# A minibinder against an Actinomycetota SGNH hydrolase-type esterase

One tyrosine stands out on the target, an SGNH hydrolase-type esterase domain-containing protein from Actinomycetota, because both ends of the 65-residue starting binder reach it. All structures and binding outcomes here are computed, and none comes from an experiment.

Target sequence, possibly one domain of the protein: MKTVKIVFVGDSITAYGNWAAVIDFAEVLNFSVPGGSTDELFTAIPEILASKPDLISVLIGTNDFGNPEINREGSDVGARVIAIVNEFKAKLPSAKIILHTILPRGLEASGVDLRPRVIAANDYIKAHVPNDVELIDLWPIFVAPDGLSLADGFVKPDEPVLKLHLNEEGYREWITVLLPRLQRMVKSN

Starting binder: MSFIRKSKVTNPEDKERLEKLKKLEKITANLIIEVESSGSDNEEELIKLYRIYKGLMRAIYKLEN

Co-folded model of the target and the binder:
Amino acid sequence: MKTVKIVFVGDSITAYGNWAAVIDFAEVLNFSVPGGSTDELFTAIPEILASKPDLISVLIGTNDFGNPEINREGSDVGARVIAIVNEFKAKLPSAKIILHTILPRGLEASGVDLRPRVIAANDYIKAHVPNDVELIDLWPIFVAPDGLSLADGFVKPDEPVLKLHLNEEGYREWITVLLPRLQRMVKSN
Amino acid sequence: MSFIRKSKVTNPEDKERLEKLKKLEKITANLIIEVESSGSDNEEELIKLYRIYKGLMRAIYKLEN
Repeated sequence: MKTVKIVFVGDSITAYGNWAAVIDFAEVLNFSVPGGSTDELFTAIPEILASKPDLISVLIGTNDFGNPEINREGSDVGARVIAIVNEFKAKLPSAKIILHTILPRGLEASGVDLRPRVIAANDYIKAHVPNDVELIDLWPIFVAPDGLSLADGFVKPDEPVLKLHLNEEGYREWITVLLPRLQRMVKSN
Repeated sequence: MSFIRKSKVTNPEDKERLEKLKKLEKITANLIIEVESSGSDNEEELIKLYRIYKGLMRAIYKLEN
């Protein structure tokens, strides 16, 4: 029986998850880069491919917004996320892929509201994700009653105004959704 | 069990270095907030501040792991 290799790719939200400790049935690697955008993920693709994963878990896109150097629109980010997934499919056709929608967030400190761009990116992702890719829609799990914000119960304490990063309860909730999916996908491997 | 990845730093020099990096990260984040909230168009300044901020986040992460 071979050991399944699961790789996580994303930004700080994925980077700070304690994946290897909670996933005890697979070898786990984390290629996530804090502050990383889709640009950084594209750059990392060769390294990710070289690790020869059996399963790739993807969450990326929030850092493509509001960064004055990049500052993309929602549908553009959605398209870039789908392009990354398609590159993995083309180069690792036997690998299974989980794609997460982008989490709800708060406002910028300036009051600029980037949340419509997140929604637009997620709309694009949901409309274009290949049917052989496992989509996990994180939005309804984490969104506040206002339908826009990261719910207060999941927000990392002591952050500035962004409401962007998860606390322990947020990661627990994510793992509660993700872990059964991973277990089933590994079994069918 | 913790669901958030914890710092692996144990030696005193690296702990001191980590604290300094976190202080710089906070100062940089607060400066970004000030510039964005000023209402002025300071795009070039913001680009430089965001680059510094990203570099600090990555240095912190690397040191923690």

That tyrosine is target Y16. The binder's N-terminal loop runs past it toward target Y171, helix 1 touches target A109, and helix 2 stretches from target P68 across P34 and back to Y16. Substitutions always refer to the binder. Each variant is built on and compared with the template, the best design so far.

## The N-terminal loop and the edge of helix 2

Were the binder to take on R5Q/Y50W, the predicted result would be an improvement in binding. In the loop, glutamine keeps arginine's backbone hydrogen bond and contact with target Y16. On helix 2, tryptophan still rests on target P68 but gives up tyrosine's hydrogen bond to target E108. A broad ring plausibly suits a proline surface, though the contacts show no gain and cannot divide the credit. This variant becomes the template.

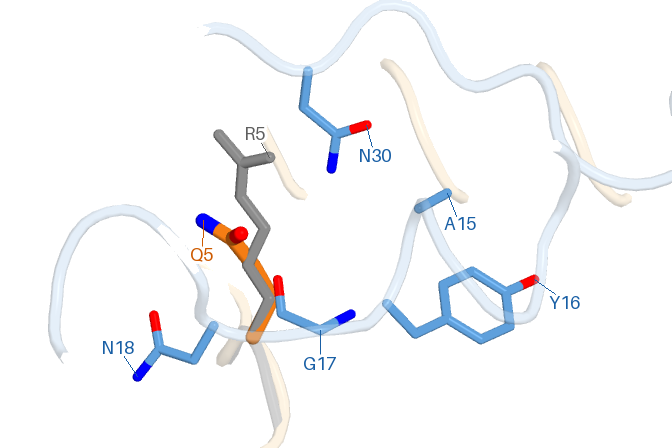
R5Q near target Y16 and N18, with the old side chain in gray, the new one in orange and target residues in blue. In every panel, a dashed line is a polar contact in that particular model; the discussion ignores those that don't recur across predictions.

Think of F3L as a neutral edit for predicted binding. Leucine keeps the backbone hydrogen bonds to target N18 and E168 and still lies against target Y171, R172 and I175, losing only V22. Elsewhere, binder I33 picks up target P160. A smaller hydrophobic side chain apparently serves here too, but the template keeps F3.

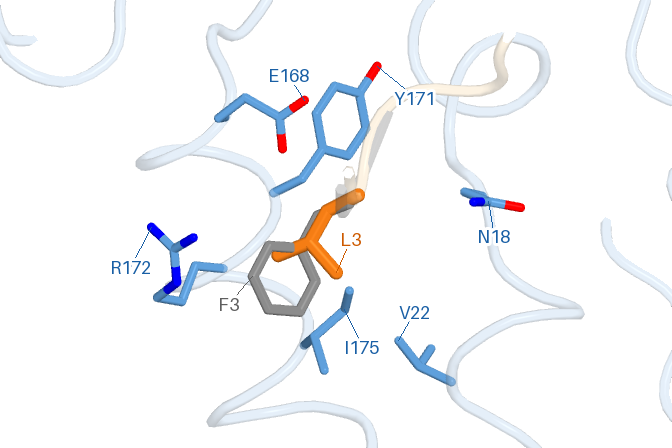
F3L among target V22, Y171, R172 and I175.

As a result of M1E, computed affinity holds. Methionine at the tip of the loop leans on target V22, whereas glutamate finds no lasting partner. That peripheral contact seems to contribute little, and the template is unchanged.

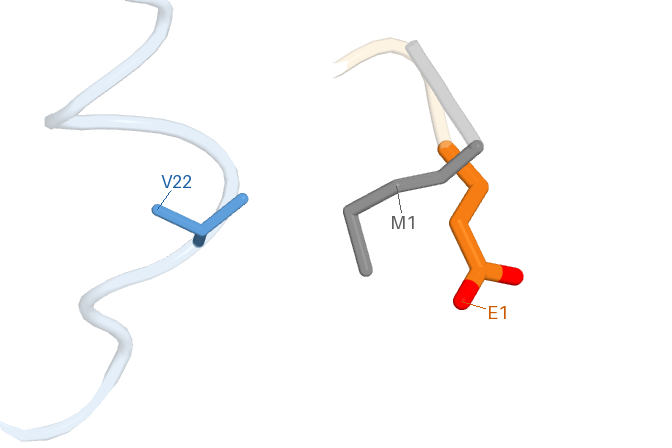
M1E beside target V22.

## Where the helices meet the target's loops

Under W50M/R58K, predicted affinity for the target goes down sharply. No reliable pose emerges, so only the old contacts can be read. On helix 2, W50 covers target P68, while R58 lies along target V33 and P34, hydrogen-bonds to the P34 backbone and forms a salt bridge with target E40. Lysine keeps the charge but lacks arginine's flat, branched head for serving several partners, and methionine has no ring. Either change could be responsible, and neither is kept.

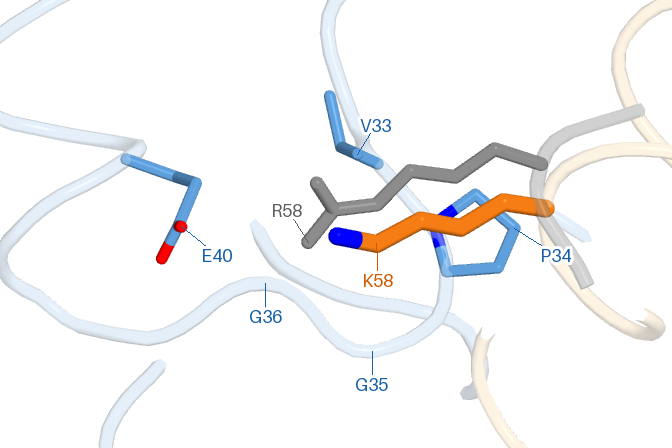
R58K near target V33, P34 and E40.

Modelled binding to the target under I33L/K54W is severely impaired. On helix 1, leucine trades target A109 for P160 and V161. On helix 2, K54 only grazes target G35 and N67, whereas tryptophan presses against target P34, G35, N63 and L162. Binder W50 also reaches target L162, but binder R58 loses its salt bridge to target E40. The bulky ring may disturb that neighboring pair, at a cost the added contact does not repay. The template stands.

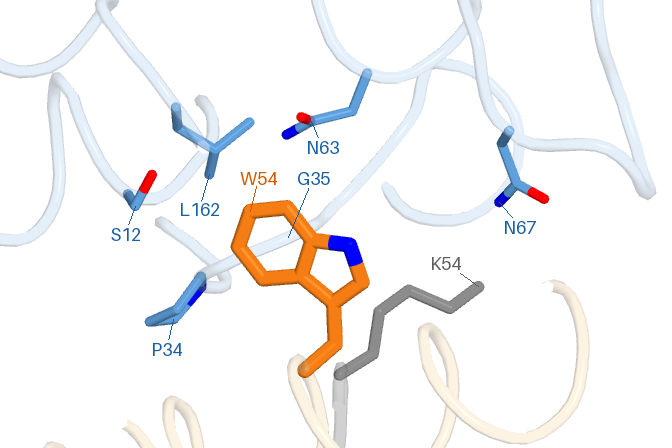
K54W among target P34, G35, N63 and L162.

Were the binder to take on S2Y/I33L, no change in binding would be expected. Tyrosine keeps the loop's backbone hydrogen bond to target N18 but drops serine's bond to target E168, which the backbone of binder I4 now engages. Leucine touches target A109, P160 and V161, and binder A29 and W50 reach target V161 and L162, respectively. The pair is not adopted, but its tolerance of I33L points toward K54W as the trouble in the previous variant.

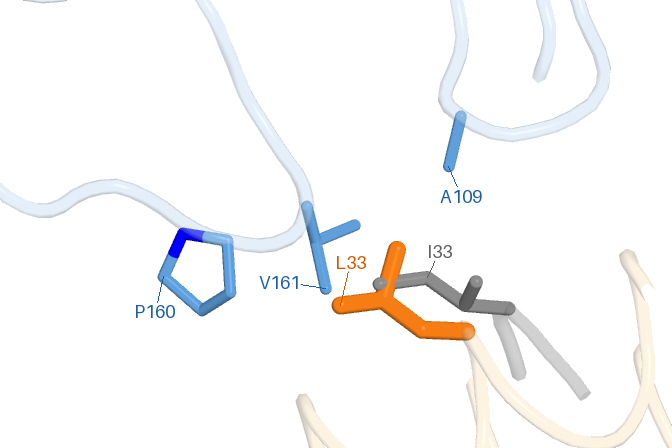
I33L beside target A109, P160 and V161.

## Around target Y16 and N18

Think of S2Y/F3E as a major downgrade to predicted binding. Glutamate abandons phenylalanine's contacts with target V22, Y171, R172 and I175, retaining only a backbone hydrogen bond to target N18. Y2 moves onto much of the vacated surface, while binder M1 loses target V22 and binder Q5 loses its backbone bond to target Y16. Since S2Y is tolerated alongside I33L, the likelier cause is a negative charge on a largely hydrophobic patch near target E168. Both substitutions are dropped.

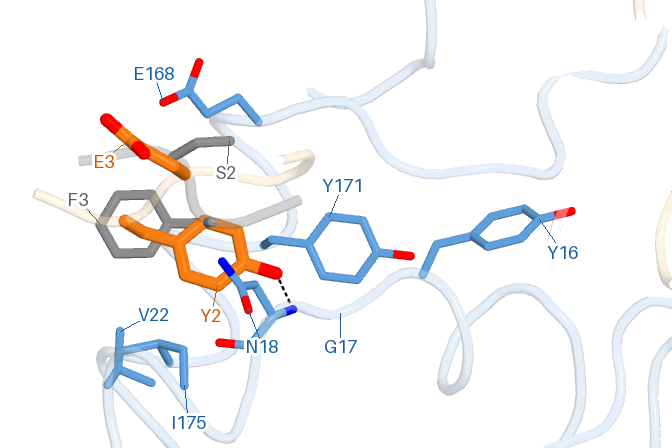
S2Y/F3E near target N18, V22, Y171 and I175.

As a result of Q5Y, predicted affinity increases. Tyrosine makes the same backbone hydrogen bond and contact with target Y16 as glutamine, while binder I33 gains target P160 and binder W50 gains target L162. An aromatic ring may fit better against the target's tyrosine, although the local contacts alone do not explain the gain. Y5 joins the template.

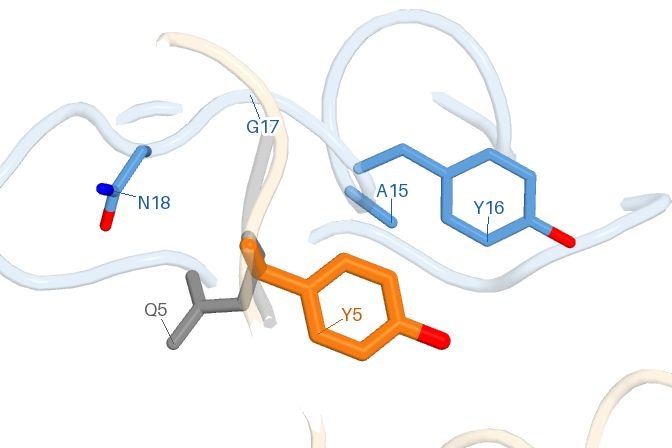
Q5Y beside target Y16, G17 and N18.

Under I4H/K54S, computed affinity for the target goes down. Isoleucine in the loop nestles against target N167, E168 and Y171. Histidine keeps Y171, turns toward target Y16 and makes a backbone hydrogen bond to E168, which binder F3 now lies against. Serine loses lysine's contact with target G35, and binder R58 loses its hydrogen bond to the G35 backbone. A more polar position 4 or a shorter position 54 could account for the decline, and neither is carried forward.

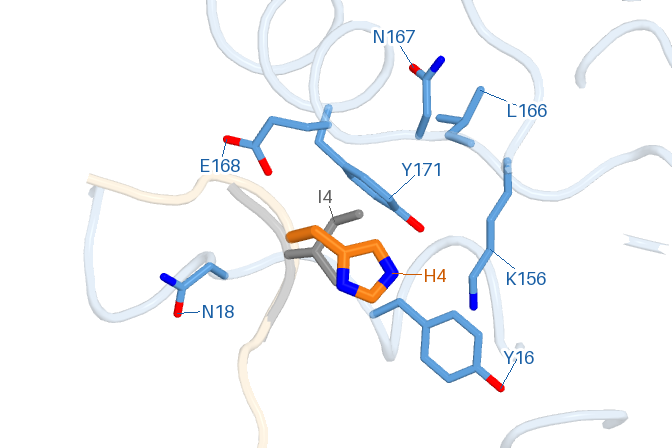
I4H near target Y16, N167, E168 and Y171.

## The helical face and its acidic neighbors

Predicted binding to the target under R51H/M57G is heavily impaired, and the binder has no dependable placement. In the template, R51 forms a salt bridge with target E69 and M57 rests against target P34. Histidine is shorter than arginine and mostly uncharged, while glycine removes a side chain and tends to weaken helices. Either could unseat helix 2, so the template retains both original residues.

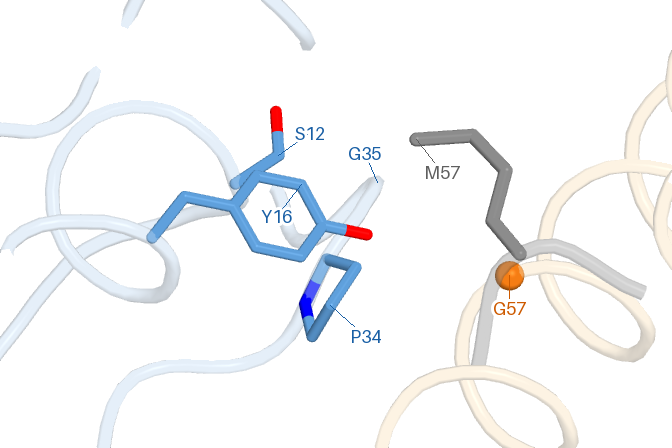
M57G near target Y16, P34 and G35.

Were the binder to take on Y5H/E36M, the modelled result would be a loss of binding. Histidine preserves the loop's contacts with target Y16, and binder E64 gains a hydrogen bond there. On helix 1, methionine removes an acid from beside target E108 and still touches target S110, but cannot keep glutamate's hydrogen bond to it. Binder I33 and W50 both leave target V161, and W50 also leaves L162. Those losses may outweigh the relief of charge repulsion, and the pair is set aside.

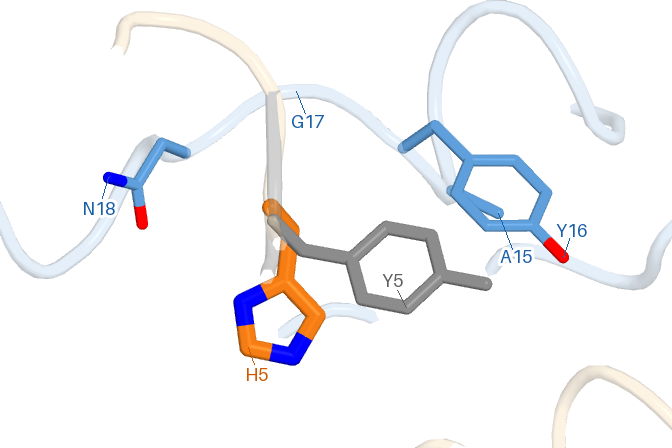
Y5H beside target Y16, G17 and N18.

Think of I47V/R58W as a downgrade to expected binding. On helix 2, valine keeps isoleucine's contacts with target P68 and E69. Tryptophan still covers target V33 and P34 but forfeits arginine's salt bridge to target E40 and its hydrogen bonds to the target's P34 and G35 backbone. Binder I33, E36 and W50 also shed contacts. The polar losses at position 58 are the more plausible cause, though untested alone. The template stays.

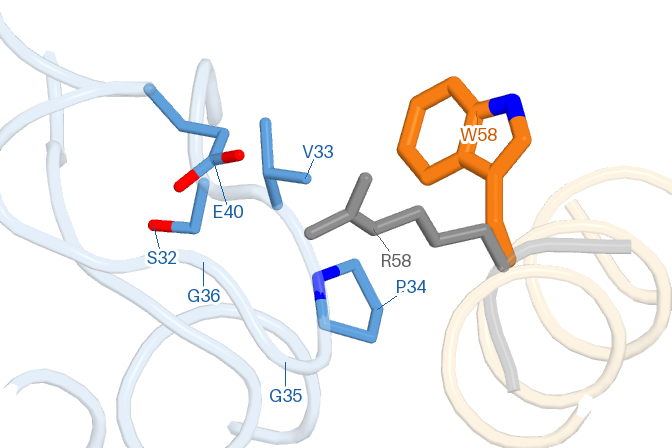
R58W near target V33, P34, G35 and E40.

As a result of S37T/W50R, predicted affinity decreases steeply. On helix 1, serine only brushes target S110, while threonine settles against target A109. Arginine forms a salt bridge with target E108 but gives up tryptophan's contacts with target P68, V161 and L162. Binder E43 reaches P68, but binder I33 loses target P160 and V161, and binder E36 loses its hydrogen bond to target S110. An exposed ion pair seems a poor exchange for hydrophobic cover. Neither substitution is retained.

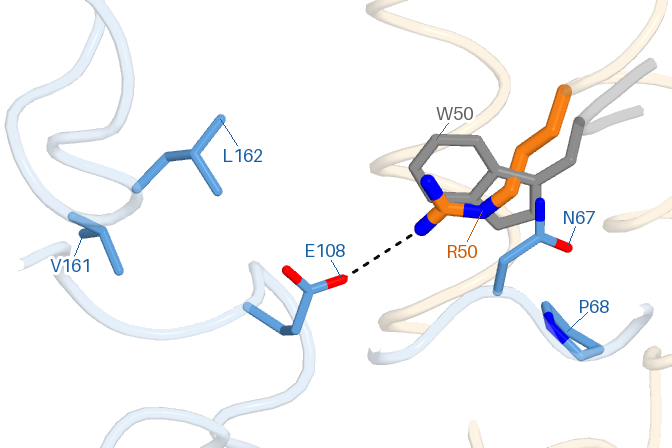
W50R near target P68, E108, V161 and L162.

## Helix 1 and the two sides of target Y16

Under L31Q/I33V, modelled affinity for the target goes up. Position 31 has no persistent target contact as either residue. Valine keeps target A109 and V161 while releasing P160, binder Y53 gains target L162, and binder E36 no longer sits close to target E108. The smaller side chain may let the helices settle differently, but a contribution from L31Q cannot be excluded. Both enter the template.

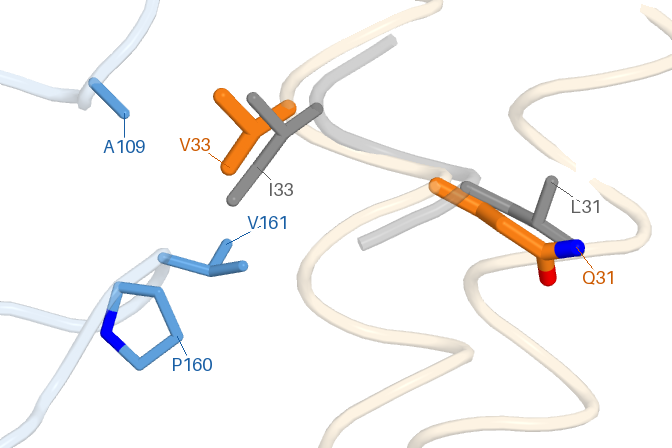
I33V/L31Q, shown with target A109, P160 and V161.

Computed binding to the target under Y5F/R51N is greatly impaired. Phenylalanine keeps tyrosine's contacts with target Y16, whereas asparagine is short and neutral and merely skims target E69, losing the salt bridge. Binder I4 gains a backbone hydrogen bond to target E168, and binder E36 again approaches target E108. The broken salt bridge is the clearer suspect, though the missing hydroxyl at position 5 may also matter. The template is unchanged.

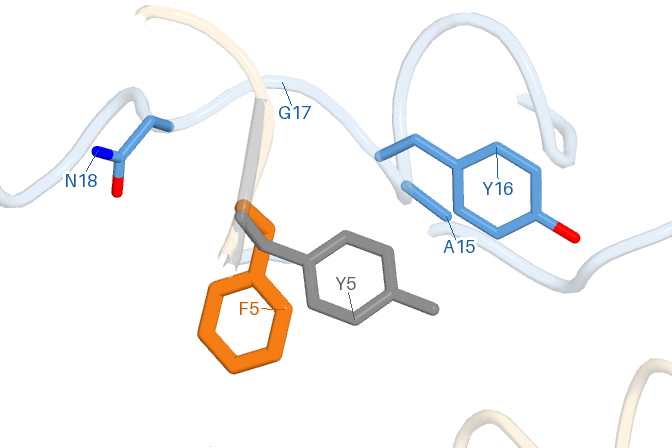
Y5F beside target Y16, G17 and N18.

Were the binder to take on Y5K/Y61L, the predicted result would be a large loss of binding, with no trustworthy pose. Both original tyrosines touch target Y16. Y61, near the end of helix 2, also rests against target A15 and P34 and hydrogen-bonds to the A15 backbone, a bond leucine's side chain cannot make. Removing both rings may leave this region unanchored, but their shares cannot be separated. Neither change is kept.

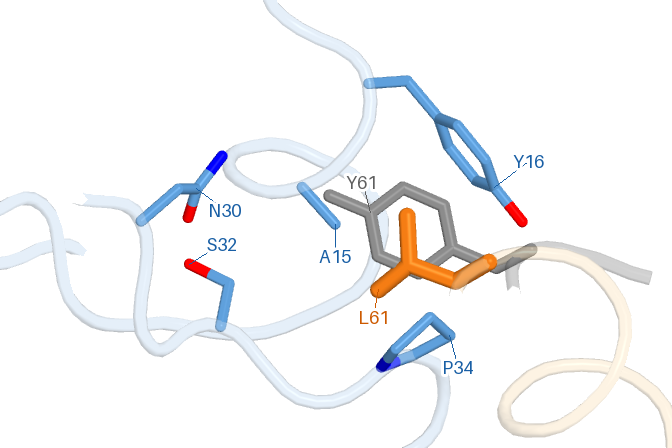
Y61L near target A15, Y16 and P34.

## The assembled interface

The best design is the template established by L31Q/I33V. It differs from the start by R5Y/L31Q/I33V/Y50W, has a confidently modelled interface and is predicted to bind far better.

Final binder: MSFIYKSKVTNPEDKERLEKLKKLEKITANQIVEVESSGSDNEEELIKLWRIYKGLMRAIYKLEN

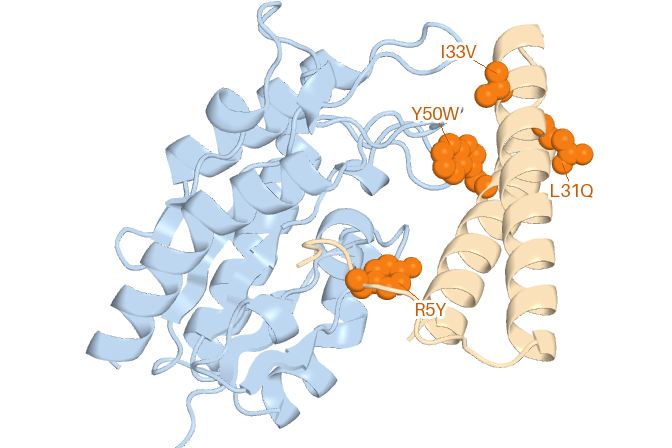
The whole final complex, with the target in pale blue, the binder in pale orange and side chains that differ from the start as orange spheres.

## What this target wants

In the binder's loop, the predictions favor backbone hydrogen bonds to target Y16 and N18, a hydrophobic phenylalanine or leucine at position 3, and tyrosine at position 5, the only gain isolated by a single substitution. Positions 1 and 2 appear more forgiving, while isoleucine remains the safer choice at 4.

On the helices, the evidence comes from paired substitutions and is less certain. The predictions favor tryptophan at binder position 50 over target P68, V161 and L162, and a compact hydrophobic residue at 33. They also favor keeping binder R51 and R58 opposite target E69 and E40, M57 against target P34, and Y61 beside target A15 and Y16.

The predictions argue against an acid at position 3, a bulky ring at 54, glycine at 57, and replacing either arginine or W50. Extra contacts do not by themselves improve modelled binding, least of all when an existing salt bridge or hydrophobic patch is given up for them.